Side-chain swaps in an antibody Fv modelled against nuclear transport factor 2B

The starting design is an antibody Fv that sits across several helices and a strand-and-loop segment of its target, nuclear transport factor 2B from Mesangiospermae. All structures and binding effects described here come from computed models, not from measurement.

Target sequence: MSQMDPDAVSKAFVEHYYSTFDTNRVGLAGLYQEASMLTFEGQKIQGVQSIVAKLTSLPFQQCKHHISTVDCQPSGPASGMLVFVSGNLQLAGEEHALKFSQMFHLMPTPQGSFYVFNDIFRLNYA

Starting design: VH: QVQLVQSGAEVKKPGASVKVSCKAFGYTNTYTAVHWVRQAPGQGLEWVGWINPANGKTNYAQKFQGRVTMTRDTSISTAYMELSRLRSDDTAVYYCARSKLFQASFEIWGQGTMVTVSS VL: DIQMTQSPSSVSASVGDRVTIACRASESIGLDLNWYQQRPGKAPQLLIYAAIVLQSGVPSRFSGSGSGTDFTLTINSLQPEDFATYYCQQTKDTELTFGGGTKLEIK

Here is the predicted structure of the unmutated complex.
Amino acid sequence: MSQMDPDAVSKAFVEHYYSTFDTNRVGLAGLYQEASMLTFEGQKIQGVQSIVAKLTSLPFQQCKHHISTVDCQPSGPASGMLVFVSGNLQLAGEEHALKFSQMFHLMPTPQGSFYVFNDIFRLNYA
Amino acid sequence: QVQLVQSGAEVKKPGASVKVSCKAFGYTNTYTAVHWVRQAPGQGLEWVGWINPANGKTNYAQKFQGRVTMTRDTSISTAYMELSRLRSDDTAVYYCARSKLFQASFEIWGQGTMVTVSS
Amino acid sequence: DIQMTQSPSSVSASVGDRVTIACRASESIGLDLNWYQQRPGKAPQLLIYAAIVLQSGVPSRFSGSGSGTDFTLTINSLQPEDFATYYCQQTKDTELTFGGGTKLEIK
Repeated sequence: MSQMDPDAVSKAFVEHYYSTFDTNRVGLAGLYQEASMLTFEGQKIQGVQSIVAKLTSLPFQQCKHHISTVDCQPSGPASGMLVFVSGNLQLAGEEHALKFSQMFHLMPTPQGSFYVFNDIFRLNYA
Repeated sequence: QVQLVQSGAEVKKPGASVKVSCKAFGYTNTYTAVHWVRQAPGQGLEWVGWINPANGKTNYAQKFQGRVTMTRDTSISTAYMELSRLRSDDTAVYYCARSKLFQASFEIWGQGTMVTVSS
Repeated sequence: DIQMTQSPSSVSASVGDRVTIACRASESIGLDLNWYQQRPGKAPQLLIYAAIVLQSGVPSRFSGSGSGTDFTLTINSLQPEDFATYYCQQTKDTELTFGGGTKLEIK
């Protein structure tokens, strides 16, 4: 029997995540659970309600993510996937895009879907 | 543009088995679970279980454990649900549905298959 | 098993009304709740997922609110096509359970 293809799941995730972030950020609520953690520029935030509140409060009201690279590998025996993303974030009214990196740790759910267990976002100033 | 098409209505006697199929069209490289939900006439929705078509893993509602078997044939993009030792209270419309990849919400449903169990 | 209790079991309303439908979970489910609409003779259709997120293509007159154990589906300015049965569904537990349904009828 074939195993889950991490590259396919990761590509679908990246497309969904950034499209949702850029167009309907409240929609990211479906990706997180109470066990999820976001570290955003060093600030650690636990749980789906707090994570969505953080993301919707960001001064990125009109923005566009442009993805440069996506790397994926299994995160061990629990069927998780590590997804590492780099790219540029264009904010409306700003001349220069911001470089960023983001790591997601995706985990399967008992309901046959996936969720974001860990999420680390960093703007790349250098 | 994804569509789920189920097999036709079935009439069965108590004690028999029924196997319902759910064929996906317009789907490429999906790894989401196929869920089965039934609805007795005039009643609410009842979750039966899921199968992951990529690896064949299943999870069944406790009520159906031991009587339901879910399988798939990836070569024809089809999932199956077989319910054995049928009784009259198994009379229902049986739906297949696909969840979103990143949450268990059923965004695409088959048209339903009526299974009638009567003597 | 997490039990989902919907209320009311039926409601009569007129076109243009604001309608609210309640759903209560027997234990906290966070935001792990969906709402479905089922028109007579049809398969259910997803309206709201993650308790608060509107499914693509669903009119903005539908909204979901709540978290934990108490959830509400709201329909603002009821339309003729909204007369249907509505189901909530929890997605926190391994066993996915639905509420008993709320039938919305024309007054």

Numbering is sequential along each chain. Heavy-chain F102 rests among target V9, A12, F13, L31 and F114, while heavy-chain L101 pairs its backbone with that of target F114. Heavy-chain H35 and W50 join the third light-chain CDR loop around target P110 and Q111. Elsewhere, heavy-chain Y31 lies near the target's N-terminus, and light-chain I52 and V53 meet target V26 and G27. Each candidate is made from, and compared with, the parent sequence, meaning the best design so far.

The first candidate, heavy-chain L101V, replaces a leucine that lies against target F114. Predicted affinity declines from that of the parent sequence, which is retained. Valine keeps the backbone hydrogen bond but loses the side-chain packing, probably because it is too short, and a new contact between heavy-chain F102 and target H16 does not compensate.

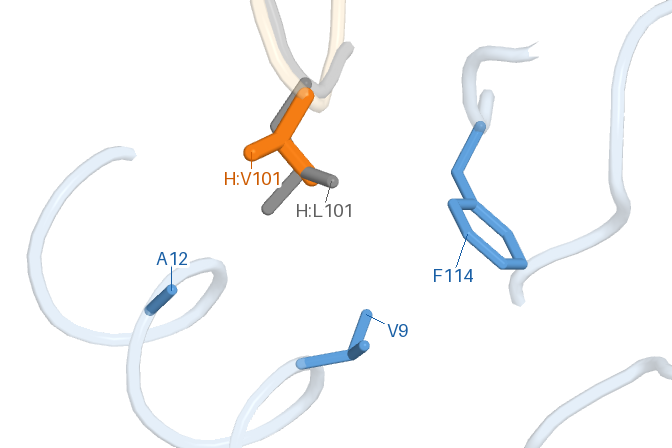
Heavy-chain L101V beside target V9, A12 and F114, with the old side chain gray, the new one orange and target residues blue. Each close-up shows one of several predicted models, with close polar atoms joined by dashes; the discussion ignores those that don't recur across predictions.

Heavy-chain A54L + light-chain I52W changes an alanine with no consistent target contact and an isoleucine resting on target V26. The modelled variant is seemingly a far weaker binder and is discarded. Leucine finds no steady partner, while tryptophan spreads over target V26, A29 and V52. These contacts do not explain the loss.

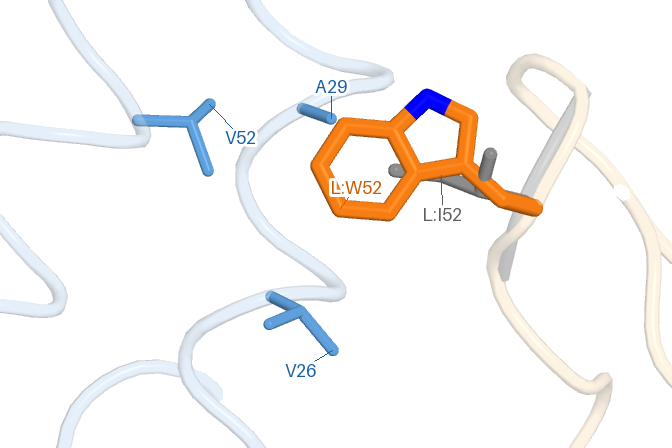
Light-chain I52W with target V26, A29 and V52.

In heavy-chain Q103S + light-chain L31Y, the original glutamine packs against target G30 and hydrogen-bonds to its backbone, and the leucine grazes target A29 and V48. Relative to the parent sequence, which stays, the predicted interaction is neither stronger nor weaker. Serine gives up target G30 but keeps a backbone bond to target S113, and tyrosine covers target V48 and Q49. Loss and gain may cancel.

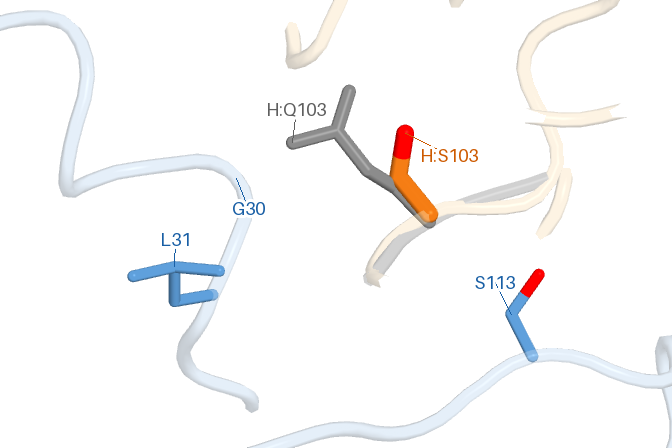
Heavy-chain Q103S with target G30, L31 and S113.

Heavy-chain T30I+Y31H replaces a threonine lacking steady contact and a tyrosine lying across target M4, D5, A8 and V9. Computed binding is higher, and both swaps are carried forward. Isoleucine remains unengaged, and histidine retains target M4, D5 and V9. With no contact added, the cause of the gain is unclear.

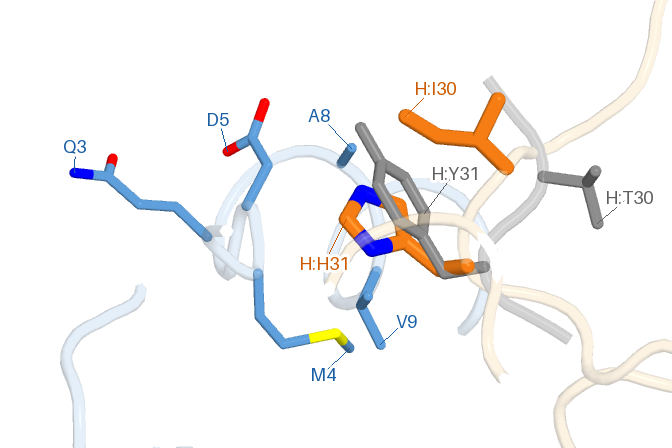
Heavy-chain T30I+Y31H with target Q3, M4, D5, A8 and V9.

Heavy-chain F102A + light-chain Y49N alters the ring seated among target V9, A12, F13, H16, L31 and F114, along with a framework tyrosine brushing target G27. Modelling suggests that the pair greatly loosens binding, and it is dropped. The antibody can no longer be placed reliably. Loss of the phenylalanine's hydrophobic packing is a plausible cause, although the swaps are not separated.

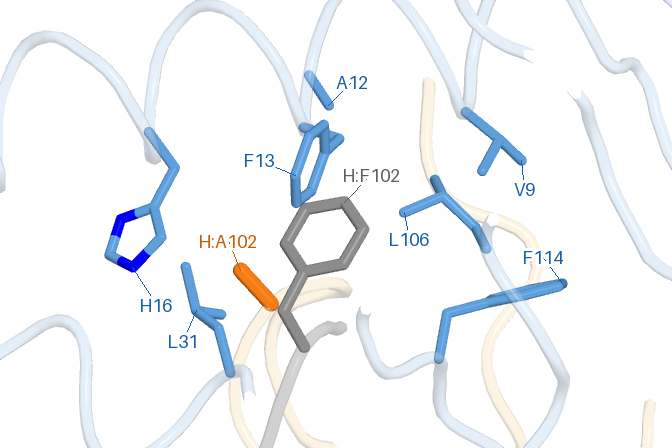
Heavy-chain F102A with target V9, A12, F13, H16, L31, L106 and F114.

Heavy-chain H31F+N55S exchanges the histidine on target M4, D5 and V9 and an asparagine just reaching target S2 and M4. The complex is predicted to be looser than that of the parent sequence, so neither swap is kept. Phenylalanine contacts target D5, A8 and V9, serine has no steady partner, and heavy-chain F102 loses target V9. The new ring may disturb packing around that shared valine.

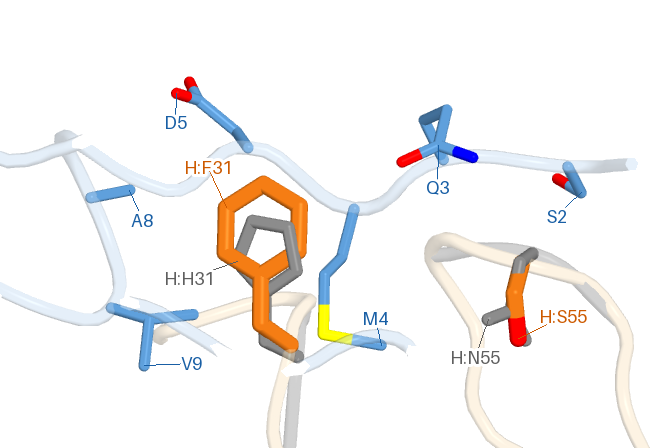
Heavy-chain H31F+N55S with target S2, Q3, M4, D5, A8 and V9.

Heavy-chain S99V replaces a serine in marginal contact with target S113. Predicted affinity improves, and the swap enters the parent sequence. Valine only skims target Q111, G112 and S113, but heavy-chain H35 now packs against target Q111 and heavy-chain I30 against target A8, while heavy-chain H31 loses its contacts. The benefit may be indirect, with the branched side chain adjusting how the loop sits.

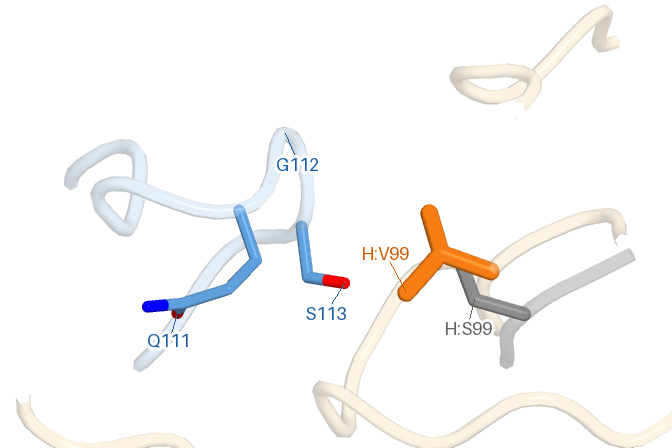
Heavy-chain S99V with target Q111, G112 and S113.

Heavy-chain Q103S+A104L changes the glutamine contacting target G30 and S113 and an alanine against target Q111. In the model this variant appears a much weaker binder, and it is set aside. Leucine reaches target T109, Q111 and S113, and the heavy-chain F102 backbone bonds to target S113, but serine keeps only faint contacts and heavy-chain I30 leaves target A8. Since the serine was tolerated in an earlier pairing, crowding by leucine is a possible cause.

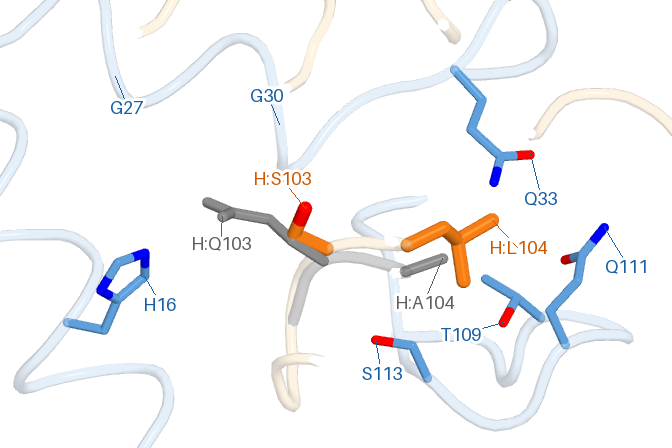
Heavy-chain Q103S+A104L with target residues including G30, T109, Q111 and S113.

In heavy-chain N59F+V99H, the outgoing asparagine grazes target P110, and the valine skims target Q111 through S113. The expected interaction is weaker relative to the parent sequence, which stands. Phenylalanine makes no lasting contact, while histidine packs along that stretch and bonds to the target Q111 backbone. Its bulk may displace neighbours, as heavy-chain I30, W50 and K100 lose contacts with target A8, G112 and S113, respectively.

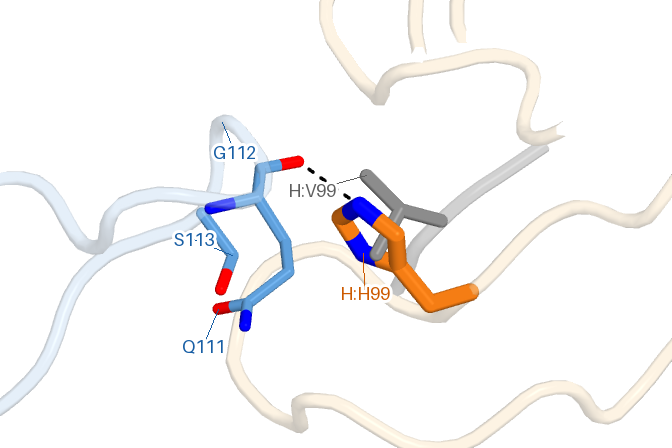
Heavy-chain V99H with target Q111, G112 and S113.

Heavy-chain F102R alone replaces the ring surrounded by target V9, A12, F13, H16, L31 and F114. Predicted binding is far lower, and the swap is rejected. No dependable bound arrangement emerges, probably because a flexible, charged side chain suits this largely hydrophobic pocket poorly.

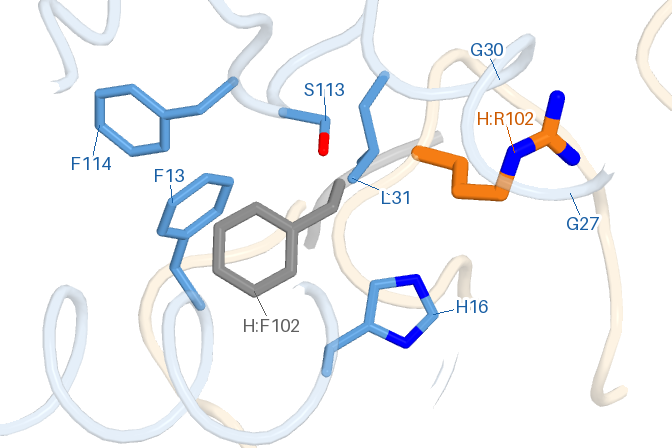
Heavy-chain F102R with target residues including F13, H16, L31 and F114.

Heavy-chain A33L + light-chain L31H changes an alanine brushing target Q111 and G112 and a leucine now resting on target V48 and Q49. The modelled complex suggests looser binding, and the parent sequence remains. Both new side chains pack against those same partners, and histidine adds a hydrogen bond to target E34. However, heavy-chain W50 loses its hold on target P110 and heavy-chain K100 its bond to target S113, perhaps because the new leucine crowds the target loop.

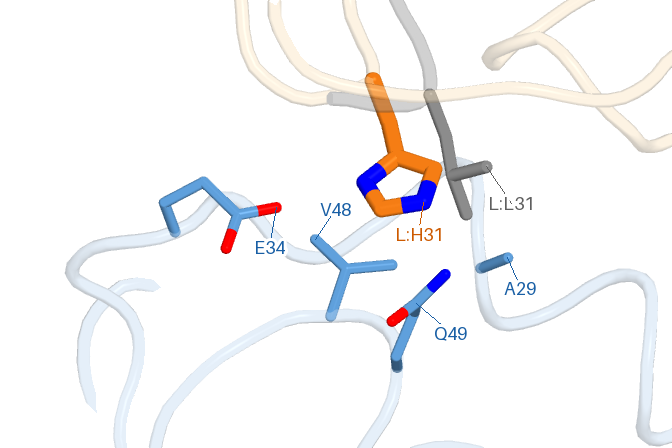
Light-chain L31H with target A29, E34, V48 and Q49.

Heavy-chain A104V + light-chain D32N replaces the alanine on target Q111 and an aspartate without a steady partner. The pair is predicted to bind more tightly than the parent sequence and is adopted. Valine contacts target T109 as well as Q111, and asparagine hydrogen-bonds to target Q33. Modest extra packing, the neutral polar contact or both could account for the gain.

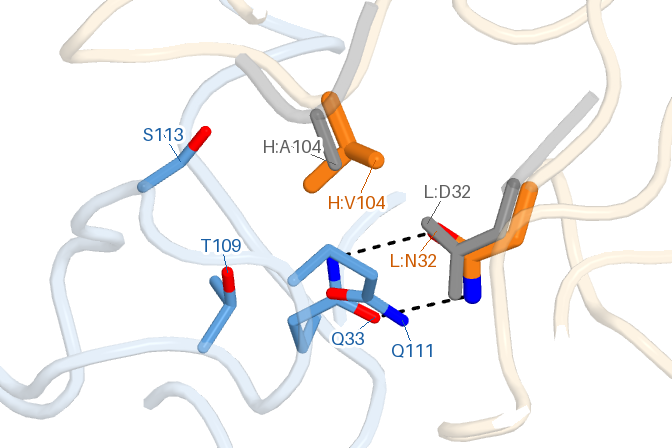
Heavy-chain A104V + light-chain D32N with target Q33, T109, Q111 and S113.

Heavy-chain L101V + light-chain T94A alters the leucine paired with target F114 and a threonine against target P110. Computed affinity declines, and the candidate is not retained. Valine merely grazes target S113, alanine skims target P110 and Q111, and heavy-chain W50 loses its packing against target P110. The shorter side chains seem to support this segment less well.

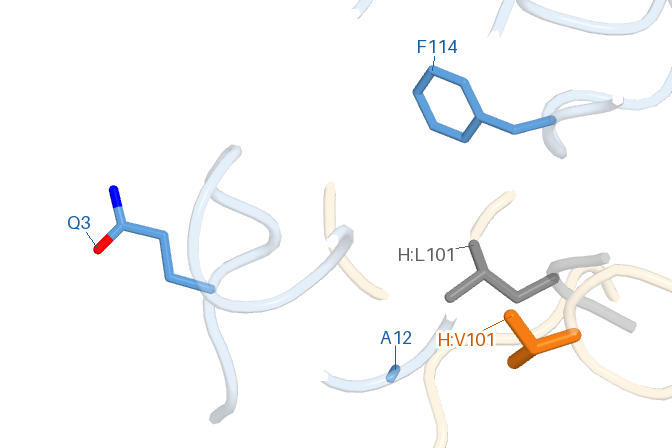
Heavy-chain L101V with target Q3, A12 and F114.

Heavy-chain H31M exchanges a histidine that no longer has a consistent target contact. The modelled variant is seemingly no different as a binder, so histidine stays. Methionine only brushes target M4, suggesting that this position now contributes little directly.

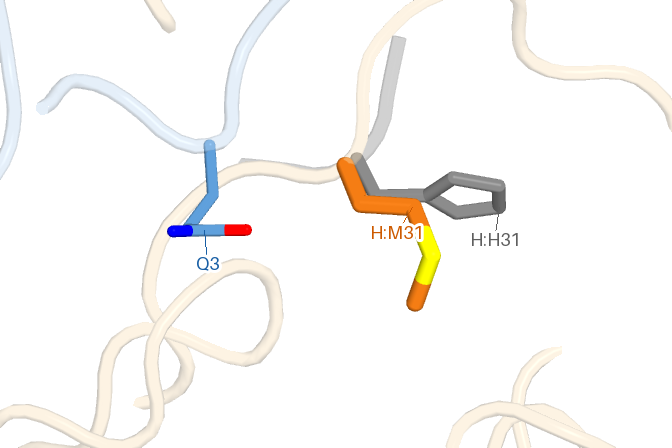
Heavy-chain H31M with target Q3.

Heavy-chain L101V+Q103V replaces the leucine on target F114 and the glutamine contacting target G30 and S113. Relative to the parent sequence, the predicted interaction is weaker, and the swaps are dropped. Heavy-chain V103 still meets target G30 and heavy-chain V101 grazes target H16, but both positions lose their backbone bonds. The antibody shifts, gaining light-chain contacts with target V26 and E34 while heavy-chain H35 and W50 lose their bonds to target Q111 and P110. The two valines may hold the loop in a less suitable shape.

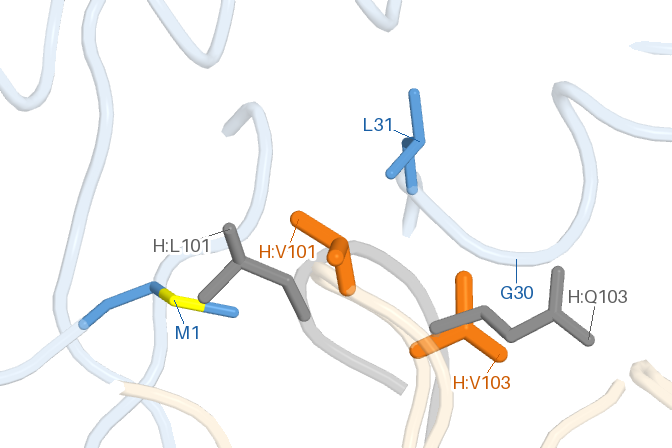
Heavy-chain L101V+Q103V with target M1, G30 and L31, the old binder overlaid on the new pose.

The best design overall carries heavy-chain T30I+Y31H+S99V+A104V and light-chain D32N. It is predicted to bind far better than the starting design, and its interface is modelled with confidence.

Final design: VH: QVQLVQSGAEVKKPGASVKVSCKAFGYTNIHTAVHWVRQAPGQGLEWVGWINPANGKTNYAQKFQGRVTMTRDTSISTAYMELSRLRSDDTAVYYCARVKLFQVSFEIWGQGTMVTVSS VL: DIQMTQSPSSVSASVGDRVTIACRASESIGLNLNWYQQRPGKAPQLLIYAAIVLQSGVPSRFSGSGSGTDFTLTINSLQPEDFATYYCQQTKDTELTFGGGTKLEIK

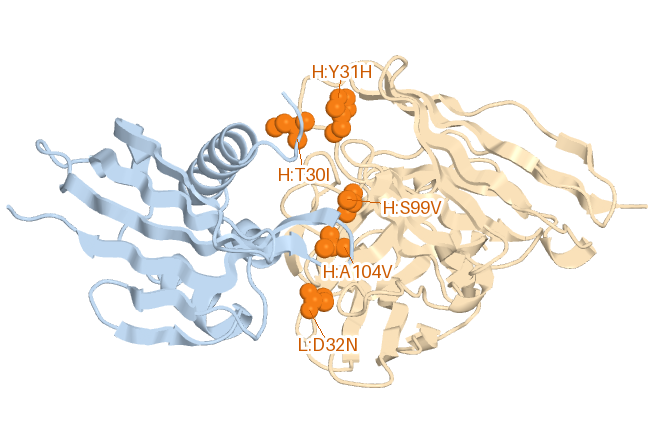
The whole final complex, with the target pale blue, the binder pale orange and side chains that differ from the start as orange spheres.

For this target, the predictions favor phenylalanine at heavy-chain 102 in the hydrophobic pocket, flanked by leucine at heavy-chain 101 to reach target F114 and a backbone placed to bond with target S113 and F114. They also favor keeping heavy-chain H35 and W50 and the third light-chain CDR loop around target P110 and Q111. Compact valines suit heavy-chain 99 and 104, the latter assessed only alongside a neutral hydrogen-bonding residue at light-chain 32. Heavy-chain I30 and H31 are likewise supported only as a pair. The models argue against charge or truncation at heavy-chain 102, valine at heavy-chain 101 and, on the evidence of paired swaps, bulky residues at heavy-chain 33, 99 and 104. Added contacts bring no predicted benefit when the existing hold on target P110 through F114 is given up.